Fitting a nanobody to the helical face of an archaeal toxin

The chemical problem at this site is that greasy and charged groups lie side by side. Aliphatic side chains share a mostly helical surface with aspartates, glutamines and an arginine, next to an N-terminal loop, so a binder that covers the hydrocarbon also risks stripping water from the polar groups. The target is the cytotoxic translational repressor of a toxin-antitoxin stability system from the Stenosarchaea group, and the binder is a 115-residue nanobody.

Target sequence: MVAGPKARAFIDLLPVKDQQIIVTTLDRLAAGPWPGKGGDKEKLVLPGGIISYRIHVGRRYTAFYTIDKEAKRVLVHFVMTIEQAHKKYGR

Starting nanobody: QLQLVESGGGLVQAGGSMRLSCAASRNIELLTLGWHRQAPGKQRELVAKIKWDRTEYADSVKGRFTISRDNTKNTVYLQMNSLKVEDTAVYYCAARRLGSTTEYWGQGTQVTVSS

The predicted pose of the binder on its target:
């Protein structure tokens, strides 16, 4: 699992308690990045057929990531509030 | 649990170079990692730390030591250049998860700088 610069910047601004919740969720994501029956992860098909994913982090945040199957690596591109995610991506 | 194992220590002449390694038992992407050292009769002191790609150094080692990490190998490094006798110490790797106060420590590796 790798966190991109925008994800890093957002995480660094959060209260310590919220950082801990995000770290716990991202550790679990590294072990199981694929959407399953739990519903916490969702596949997104973006313009141009680009495949992305989202995971809810606690009750307050959403993380957006891609999966590199060849490298067996999860790339977390963004972390934001659920409100921000809805305005930008989930309308 | 997180386990840390240091390696690369030994004897080196003053003015020489040495690279320490610290292998972690888990992914290190979400950790703050650091090197500390303890000379005989002295308290353990911070030498360097790294969080993401940001680094901090003790004044006594700035310009001579470089901390780095390789997340694909779960390893953090300390490159020590222009070594001095006063750099002689046991060097410890330390880690802390983001948002936590719990620290994990390695067993240490001896670095001895001879004149």
């Amino acid at each position: 699992m790798v966190a991109g610069p925008k994800a890093r910047a957002f995480i660094d601004l959060l209260p310590v308690k919220d950082q801990q919740i995000i770290v716990t969720t991202l550790d679990r994501l590294a072990a199981g990045p694929w959407p399953g029956k739990g519903g916490d992860k969702e596949k997104l098909v973006l313009p141009g057929g680009i495949i992305s994913y989202r995971i809810h982090v606690g009750r307050r945040y959403t993380a957006f990531y891609t999966i590199d199957k060849e490298a067996k690596r999860v790339l977390v591109h963004f972390v934001m509030t659920i409100e921000q995610a809805h305005k930008k991506y989930g309308r | 649990q997180l386990q840390l194992v240091e390696s690369g220590g030994g004897l080196v002449q003053a003015g020489g170079s040495m690279r320490l390694s610290c292998a972690a038992s888990r992914n290190i992407e979400l950790l703050t990692l650091g090197w500390h050292r303890q000379a005989p009769g002295k308290q353990r002191e911070l030498v360097a730390k790294i969080k993401w790609d940001r680094t901090e150094y003790a004044d006594s080692v700035k310009g001579r030591f470089t901390i780095s990490r390789d997340n694909t190998k779960n390893t953090v490094y300390l490159q020590m250049n222009s070594l001095k006798v006063e750099d002689t110490a046991v060097y410890y790797c330390a880690a802390r998860r983001l948002g936590s106060t719990t620290e994990y420590w390695g067993q240490g590796t001896q670095v001895t700088v001879s004149s």

All structures and binding changes here are computed, and none has been measured. Numbering is sequential along each chain, without an antibody scheme. Every replacement is in the binder, and each mutant is compared with the incumbent, the best design so far.

At the start, the binder's CDR1 lays Glu29 along the target's N-terminus and Leu30 against target Met1, Val23 and Leu26. In CDR2, Lys51, Trp52 and Arg54 converge on target Asp12. In CDR3, Arg97 pairs with target Asp27 and Leu98 rests on target Val23.

Binding after p.Gly99Glu is predicted to be weaker. This CDR3 glycine only grazes target Val16, Gln19 and Gln20, and with glutamate there the binder cannot be placed reliably. There may be little room for a side chain so near the helix.

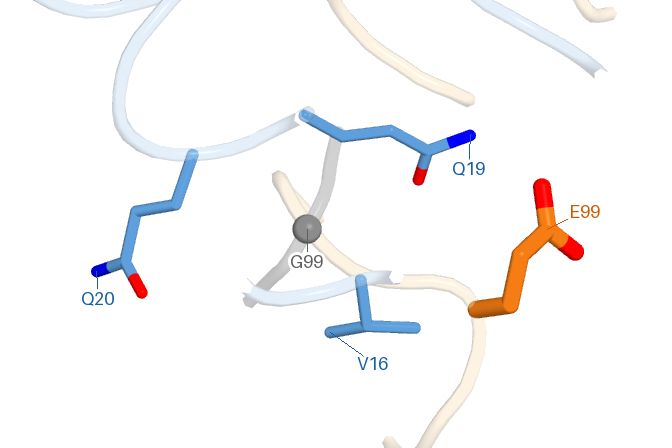
The p.Gly99Glu mutant is laid onto the earlier pose beside target Val16, Gln19 and Gln20, with the old residue gray, the new one orange and the target residues blue. Only one of the repeated predictions is pictured each time, with dashes for its possible hydrogen bonds; some don't hold up in repeat predictions, and the text doesn't count them.

The pair p.Trp52Ser and p.Arg54Tyr comes next, and the result is a looser predicted binder than the incumbent. Trp52 lies against target Ala3 and Arg8 and hydrogen-bonds to target Asp12, with which Arg54 forms a salt bridge. The mutant has no dependable pose. Losing either the broad ring or the positive charge could account for that.

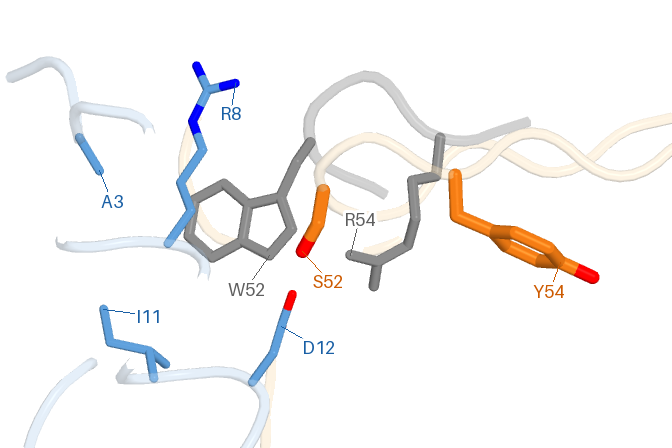
The mutant with p.Trp52Ser and p.Arg54Tyr is laid onto the earlier pose near target Ala3, Arg8, Ile11 and Asp12.

Following p.Leu30Phe, the target is expected to be bound better than by the incumbent. The phenylalanine keeps the leucine's contacts with target Met1, Val23 and Leu26 and also reaches target Ala3. A larger, flat side chain probably fills this hydrophobic patch more completely, outweighing losses elsewhere that include the hydrogen bond from Trp52 to target Asp12. Phe30 is carried forward.

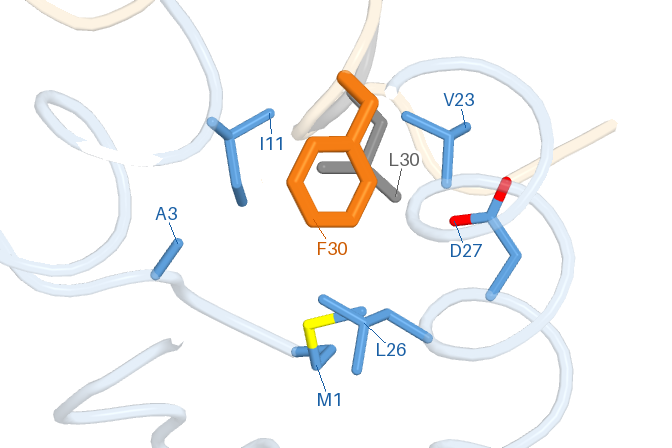
The replacement p.Leu30Phe is shown among target Met1, Ala3, Ile11, Val23, Leu26 and Asp27.

With p.Glu29Val and p.Arg97Asp, the modelled hold on the target loosens greatly. In the incumbent, Glu29 hydrogen-bonds to the backbone of target Ala3 and pairs with target Arg8, while Arg97 pairs with target Asp27. Valine has no polar side chain to offer, and aspartate would set acid against acid. Either could hurt, but no trustworthy pose emerges to inspect.

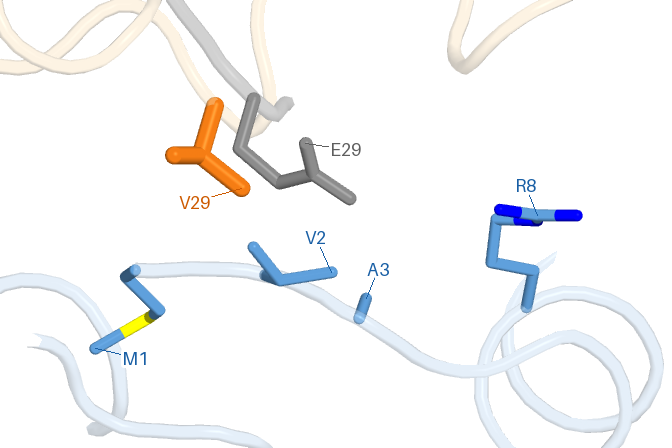
The replacement p.Glu29Val is shown beside target Met1, Val2, Ala3 and Arg8.

Owing to p.Lys51Ala and p.Asp53Ser, the complex is predicted to weaken sharply. Within CDR2, Lys51 makes a salt bridge to target Asp12, whereas Asp53 only brushes target Arg8. The lost lysine charge is the likelier cause, although the replacements are not separated and the mutant's placement is uncertain.

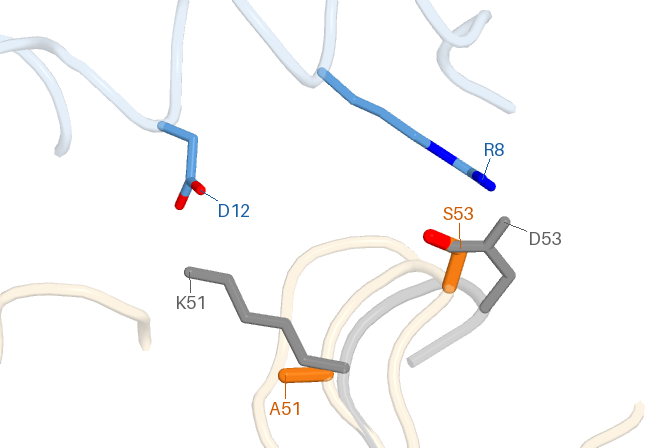
The mutant with p.Lys51Ala and p.Asp53Ser is laid onto the earlier pose beside target Arg8 and Asp12.

Binding after p.Phe30Lys, p.Arg54Lys and p.Leu98Tyr is computed to be weaker. The nanobody now sits differently. Lys30 leaves the hydrophobic patch for target Asp12 and Gln19, and Lys54 finds no lasting partner. Where Leu98 met target Gln19 and Val23, Tyr98 lies against target Arg8, Ile11 and Val23 and hydrogen-bonds to the target's Arg8 backbone and Asp12. These new contacts apparently do not repay the loss of the original arrangement.

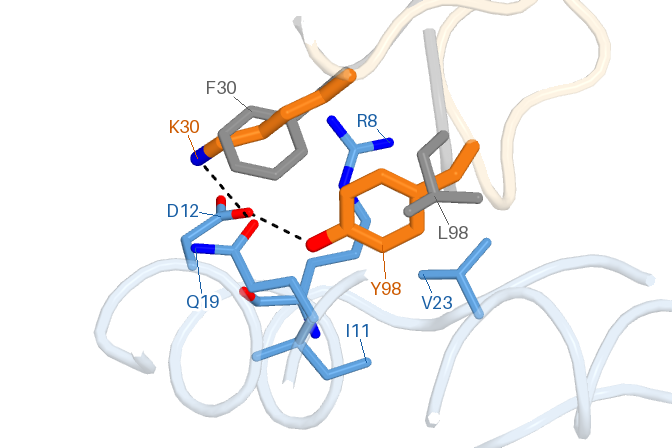
The replacements p.Leu98Tyr and p.Phe30Lys are shown near target Arg8, Ile11, Asp12, Gln19 and Val23, with the old binder laid onto the new pose.

The next mutant combines p.Glu29Asp and p.Arg54Ser, and it is modelled as a looser binder than the incumbent. Asp29 keeps the charge but contacts target Met1, giving up the glutamate's links to target Val2, Ala3 and Arg8, plausibly because it is one methylene shorter. Ser54 loses the salt bridge to target Asp12. Trp52 regains its hydrogen bond to that aspartate, which seems too little compensation.

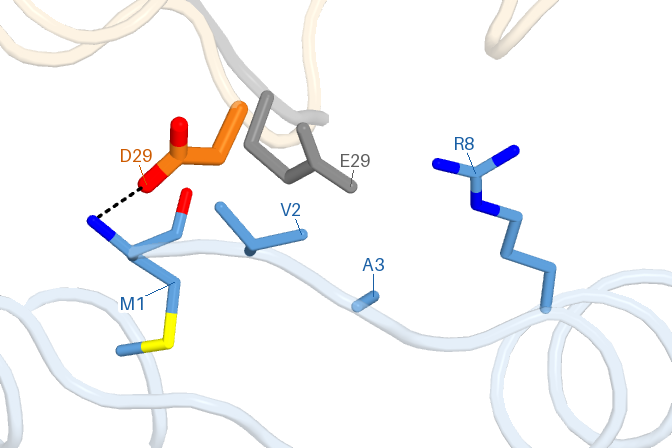
The replacement p.Glu29Asp is shown beside target Met1, Val2, Ala3 and Arg8.

Following p.Asn27Val and p.Leu98Tyr, the target is predicted to be bound far worse than by the incumbent. The binder's Asn27 only skims target Met1 and Asp27, while Leu98 sits against target Gln19 and Val23. No convincing pose is found. Both mutants carrying Tyr98 thus fail to keep the original pose, suggesting that the ring fits poorly, though neither tests it alone.

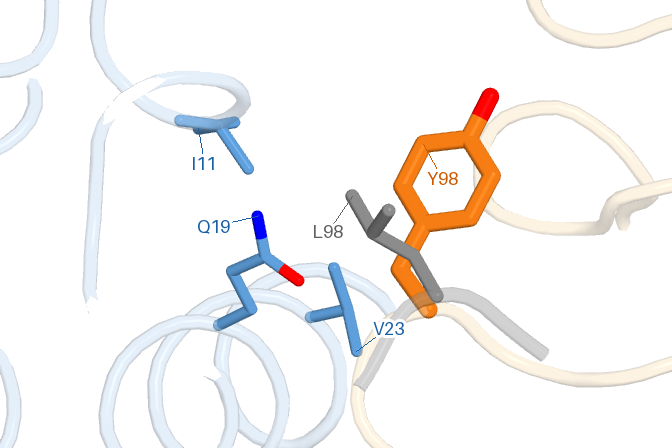
The replacement p.Leu98Tyr is shown with target Ile11, Gln19 and Val23.

With p.Thr32Val, p.Arg97Trp and p.Leu98Ile, the predicted hold tightens. Trp97 lies against target Asp27 where the arginine made a salt bridge, and the binder's Arg26 takes over that pairing. Phe30 also reaches the same aspartate. Ile98 keeps the contacts with target Gln19 and Val23, and binder position 32 has no persistent contact before or after. Adding aromatic surface while the acid keeps a partner may explain the gain, but the credit cannot be divided. All three replacements are kept.

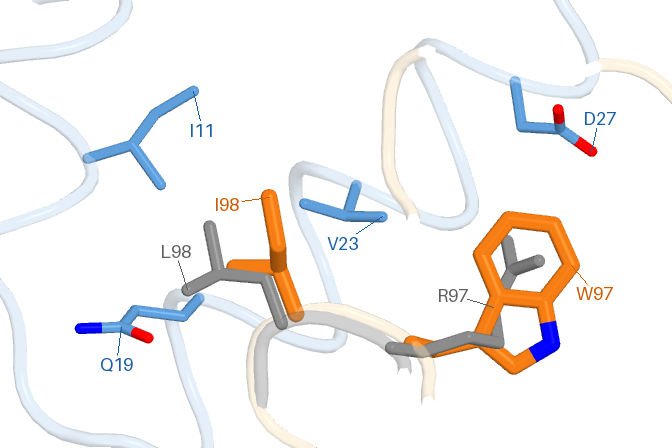
The replacements p.Leu98Ile and p.Arg97Trp are shown with target Ile11, Gln19, Val23 and Asp27.

Owing to p.Phe30Leu, p.Trp97Arg and p.Ile98Leu, the modelled complex weakens greatly. Leu30 retains target Met1 and Val23 but loses the rest of the ring's footprint, Arg97 and Leu98 touch only target Val23, and Arg26 parts from target Asp27. This mutant is the starting sequence plus Val32, so that valine alone cannot sustain the gains.

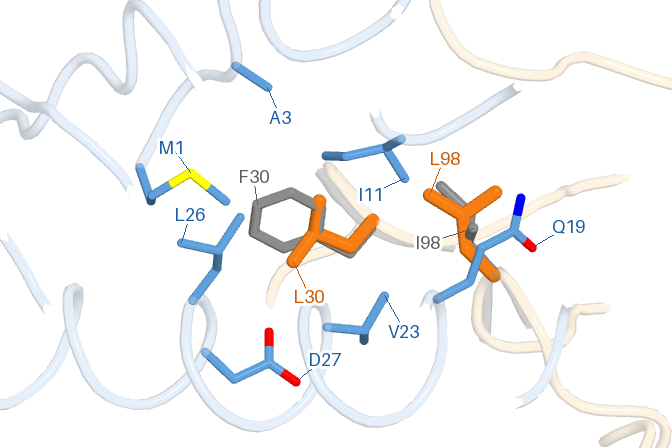
The replacements p.Phe30Leu and p.Ile98Leu are shown with target Met1, Ala3, Ile11, Gln19, Val23, Leu26 and Asp27.

Binding after p.Ile98Arg is expected to be much weaker. The arginine abandons target Gln19 and Val23 for a salt bridge with target Asp12, and Lys51 loses its own bridge to that residue. The binder seems to sacrifice nonpolar packing merely to exchange one cation for another.

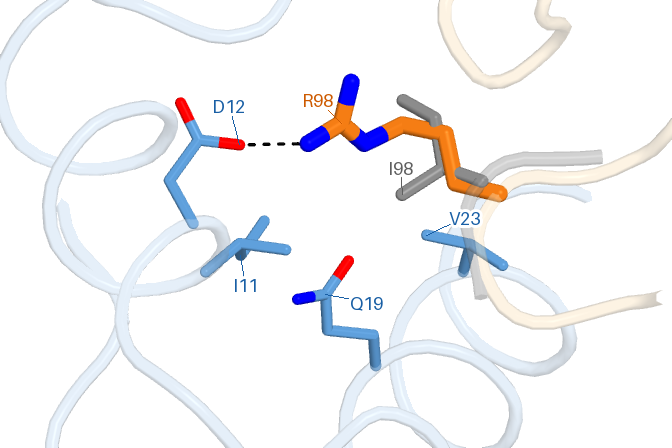
The replacement p.Ile98Arg is shown with target Ile11, Asp12, Gln19 and Val23.

Next comes p.Trp97Asp, which gives a looser predicted binder than the incumbent. A carboxylate now sits close to target Asp27 in place of the indole, and a salt bridge between the binder's Asp53 and target Arg8 is also lost. Charge repulsion and lost surface probably both contribute, consistent with the earlier mutant carrying Asp97.

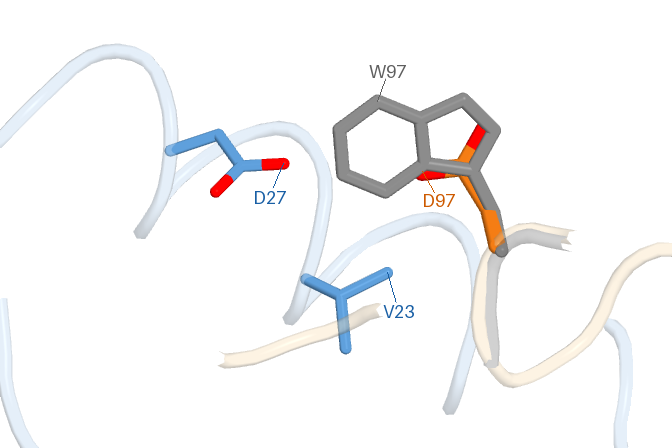
The replacement p.Trp97Asp is shown beside target Val23 and Asp27.

Following p.Leu31Trp, the target is predicted to be bound better than by the incumbent. Neither side chain at this CDR1 position holds a contact with the target. Elsewhere, Lys51 gains a hydrogen bond to target Gln19, and Trp97 settles against target Val23 and hydrogen-bonds to target Thr24, while Glu29 slips off target Met1. The effect looks indirect, perhaps through the way the loops support one another. Trp31 joins the incumbent.

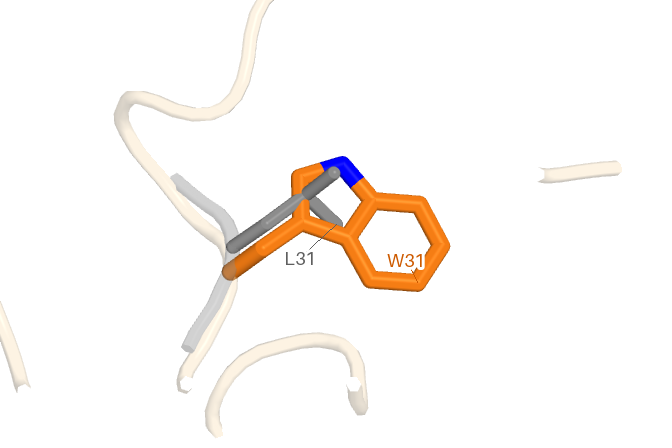
The replacement p.Leu31Trp is shown with no target residue near enough to draw.

With p.Arg26Lys, the computed hold is about unchanged. In this comparison neither residue engages the target consistently, so the earlier bridge from Arg26 to target Asp27 appears to come and go. Lysine also preserves the charge. The incumbent keeps its arginine.

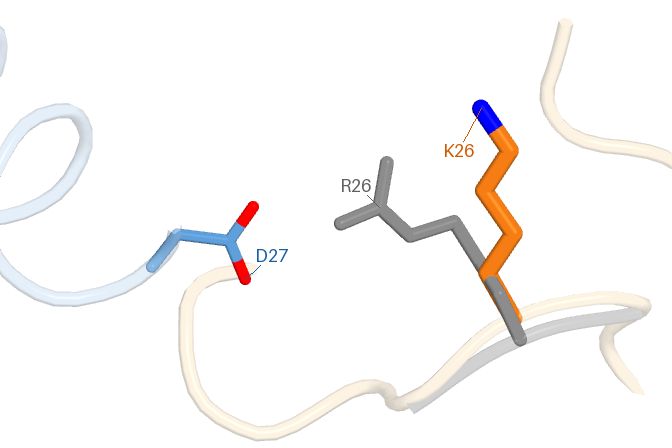
The replacement p.Arg26Lys is shown near target Asp27.

Owing to p.Asn27Glu and p.Thr55Pro, the complex is predicted to strengthen. Neither position, in CDR1 and CDR2 respectively, has a stable target contact before or after. Trp52 recovers its contact with target Ala3 and trades packing against target Asp12 for a hydrogen bond to it. Proline may stiffen CDR2, but the contacts do not establish the cause. Both replacements are carried forward.

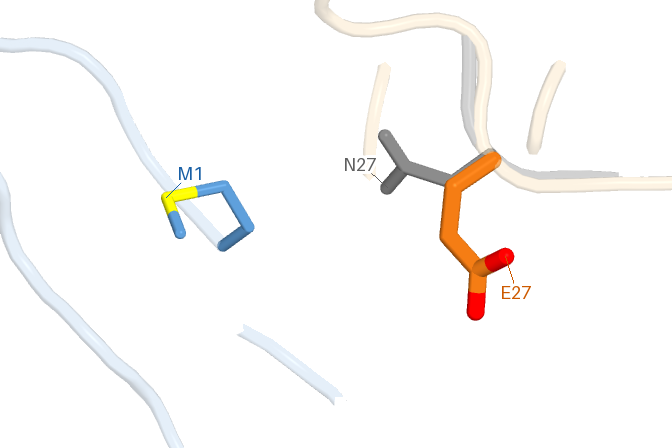
The replacement p.Asn27Glu is shown near target Met1.

Binding after p.Gly99Pro is modelled as far weaker. Where glycine just skirts target Val16 and Gln20, proline presses against target Gln19, Gln20 and Val23. Trp97 gains a hydrogen bond to target Gln20, but Lys51 loses its bond to target Gln19, and Trp52 lifts away from target Ala3 and Ile11. Together with the glutamate result, this suggests that glycine's small size or backbone freedom lets the other loops seat properly.

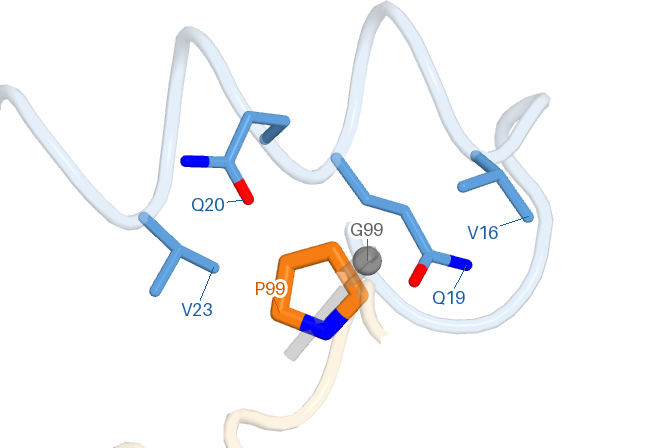
The replacement p.Gly99Pro is shown with target Val16, Gln19, Gln20 and Val23.

The best design overall carries p.Asn27Glu, p.Leu30Phe, p.Leu31Trp, p.Thr32Val, p.Thr55Pro, p.Arg97Trp and p.Leu98Ile. It is predicted to bind far better than the starting nanobody, and its interface is modelled with confidence.

Final nanobody: QLQLVESGGGLVQAGGSMRLSCAASREIEFWVLGWHRQAPGKQRELVAKIKWDRPEYADSVKGRFTISRDNTKNTVYLQMNSLKVEDTAVYYCAARWIGSTTEYWGQGTQVTVSS

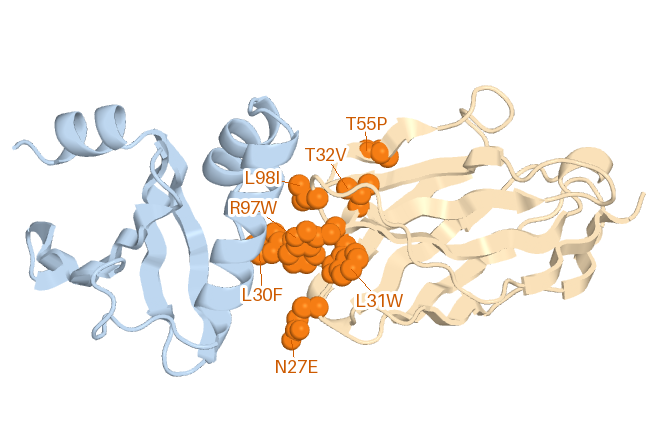
The whole final complex is shown with the target pale blue, the binder pale orange and the side chains that differ from the start as orange spheres.

For this target, the predictions favor a nonpolar center with matched charges around it. The center takes an aromatic ring at binder position 30, over target Met1, Val23 and Leu26, and an aliphatic side chain at 98, against target Gln19 and Val23. Tryptophan at 97 extends that surface and hydrogen-bonds to target Thr24. Around it, Lys51, Trp52 and Arg54 supply positive charge and hydrogen-bond donors to target Asp12, Glu29 has the length to reach target Arg8 and the backbone of target Ala3, and Arg26 offers a less constant partner for target Asp27. Positions outside the contact surface also deserve attention, as Trp31 shows.

The predictions disfavor an acid at binder position 97, arginine and probably tyrosine at 98, and glutamate or proline in place of Gly99. On the evidence of combined replacements, they also argue against shortening Glu29 or stripping the CDR2 side chains that surround target Asp12.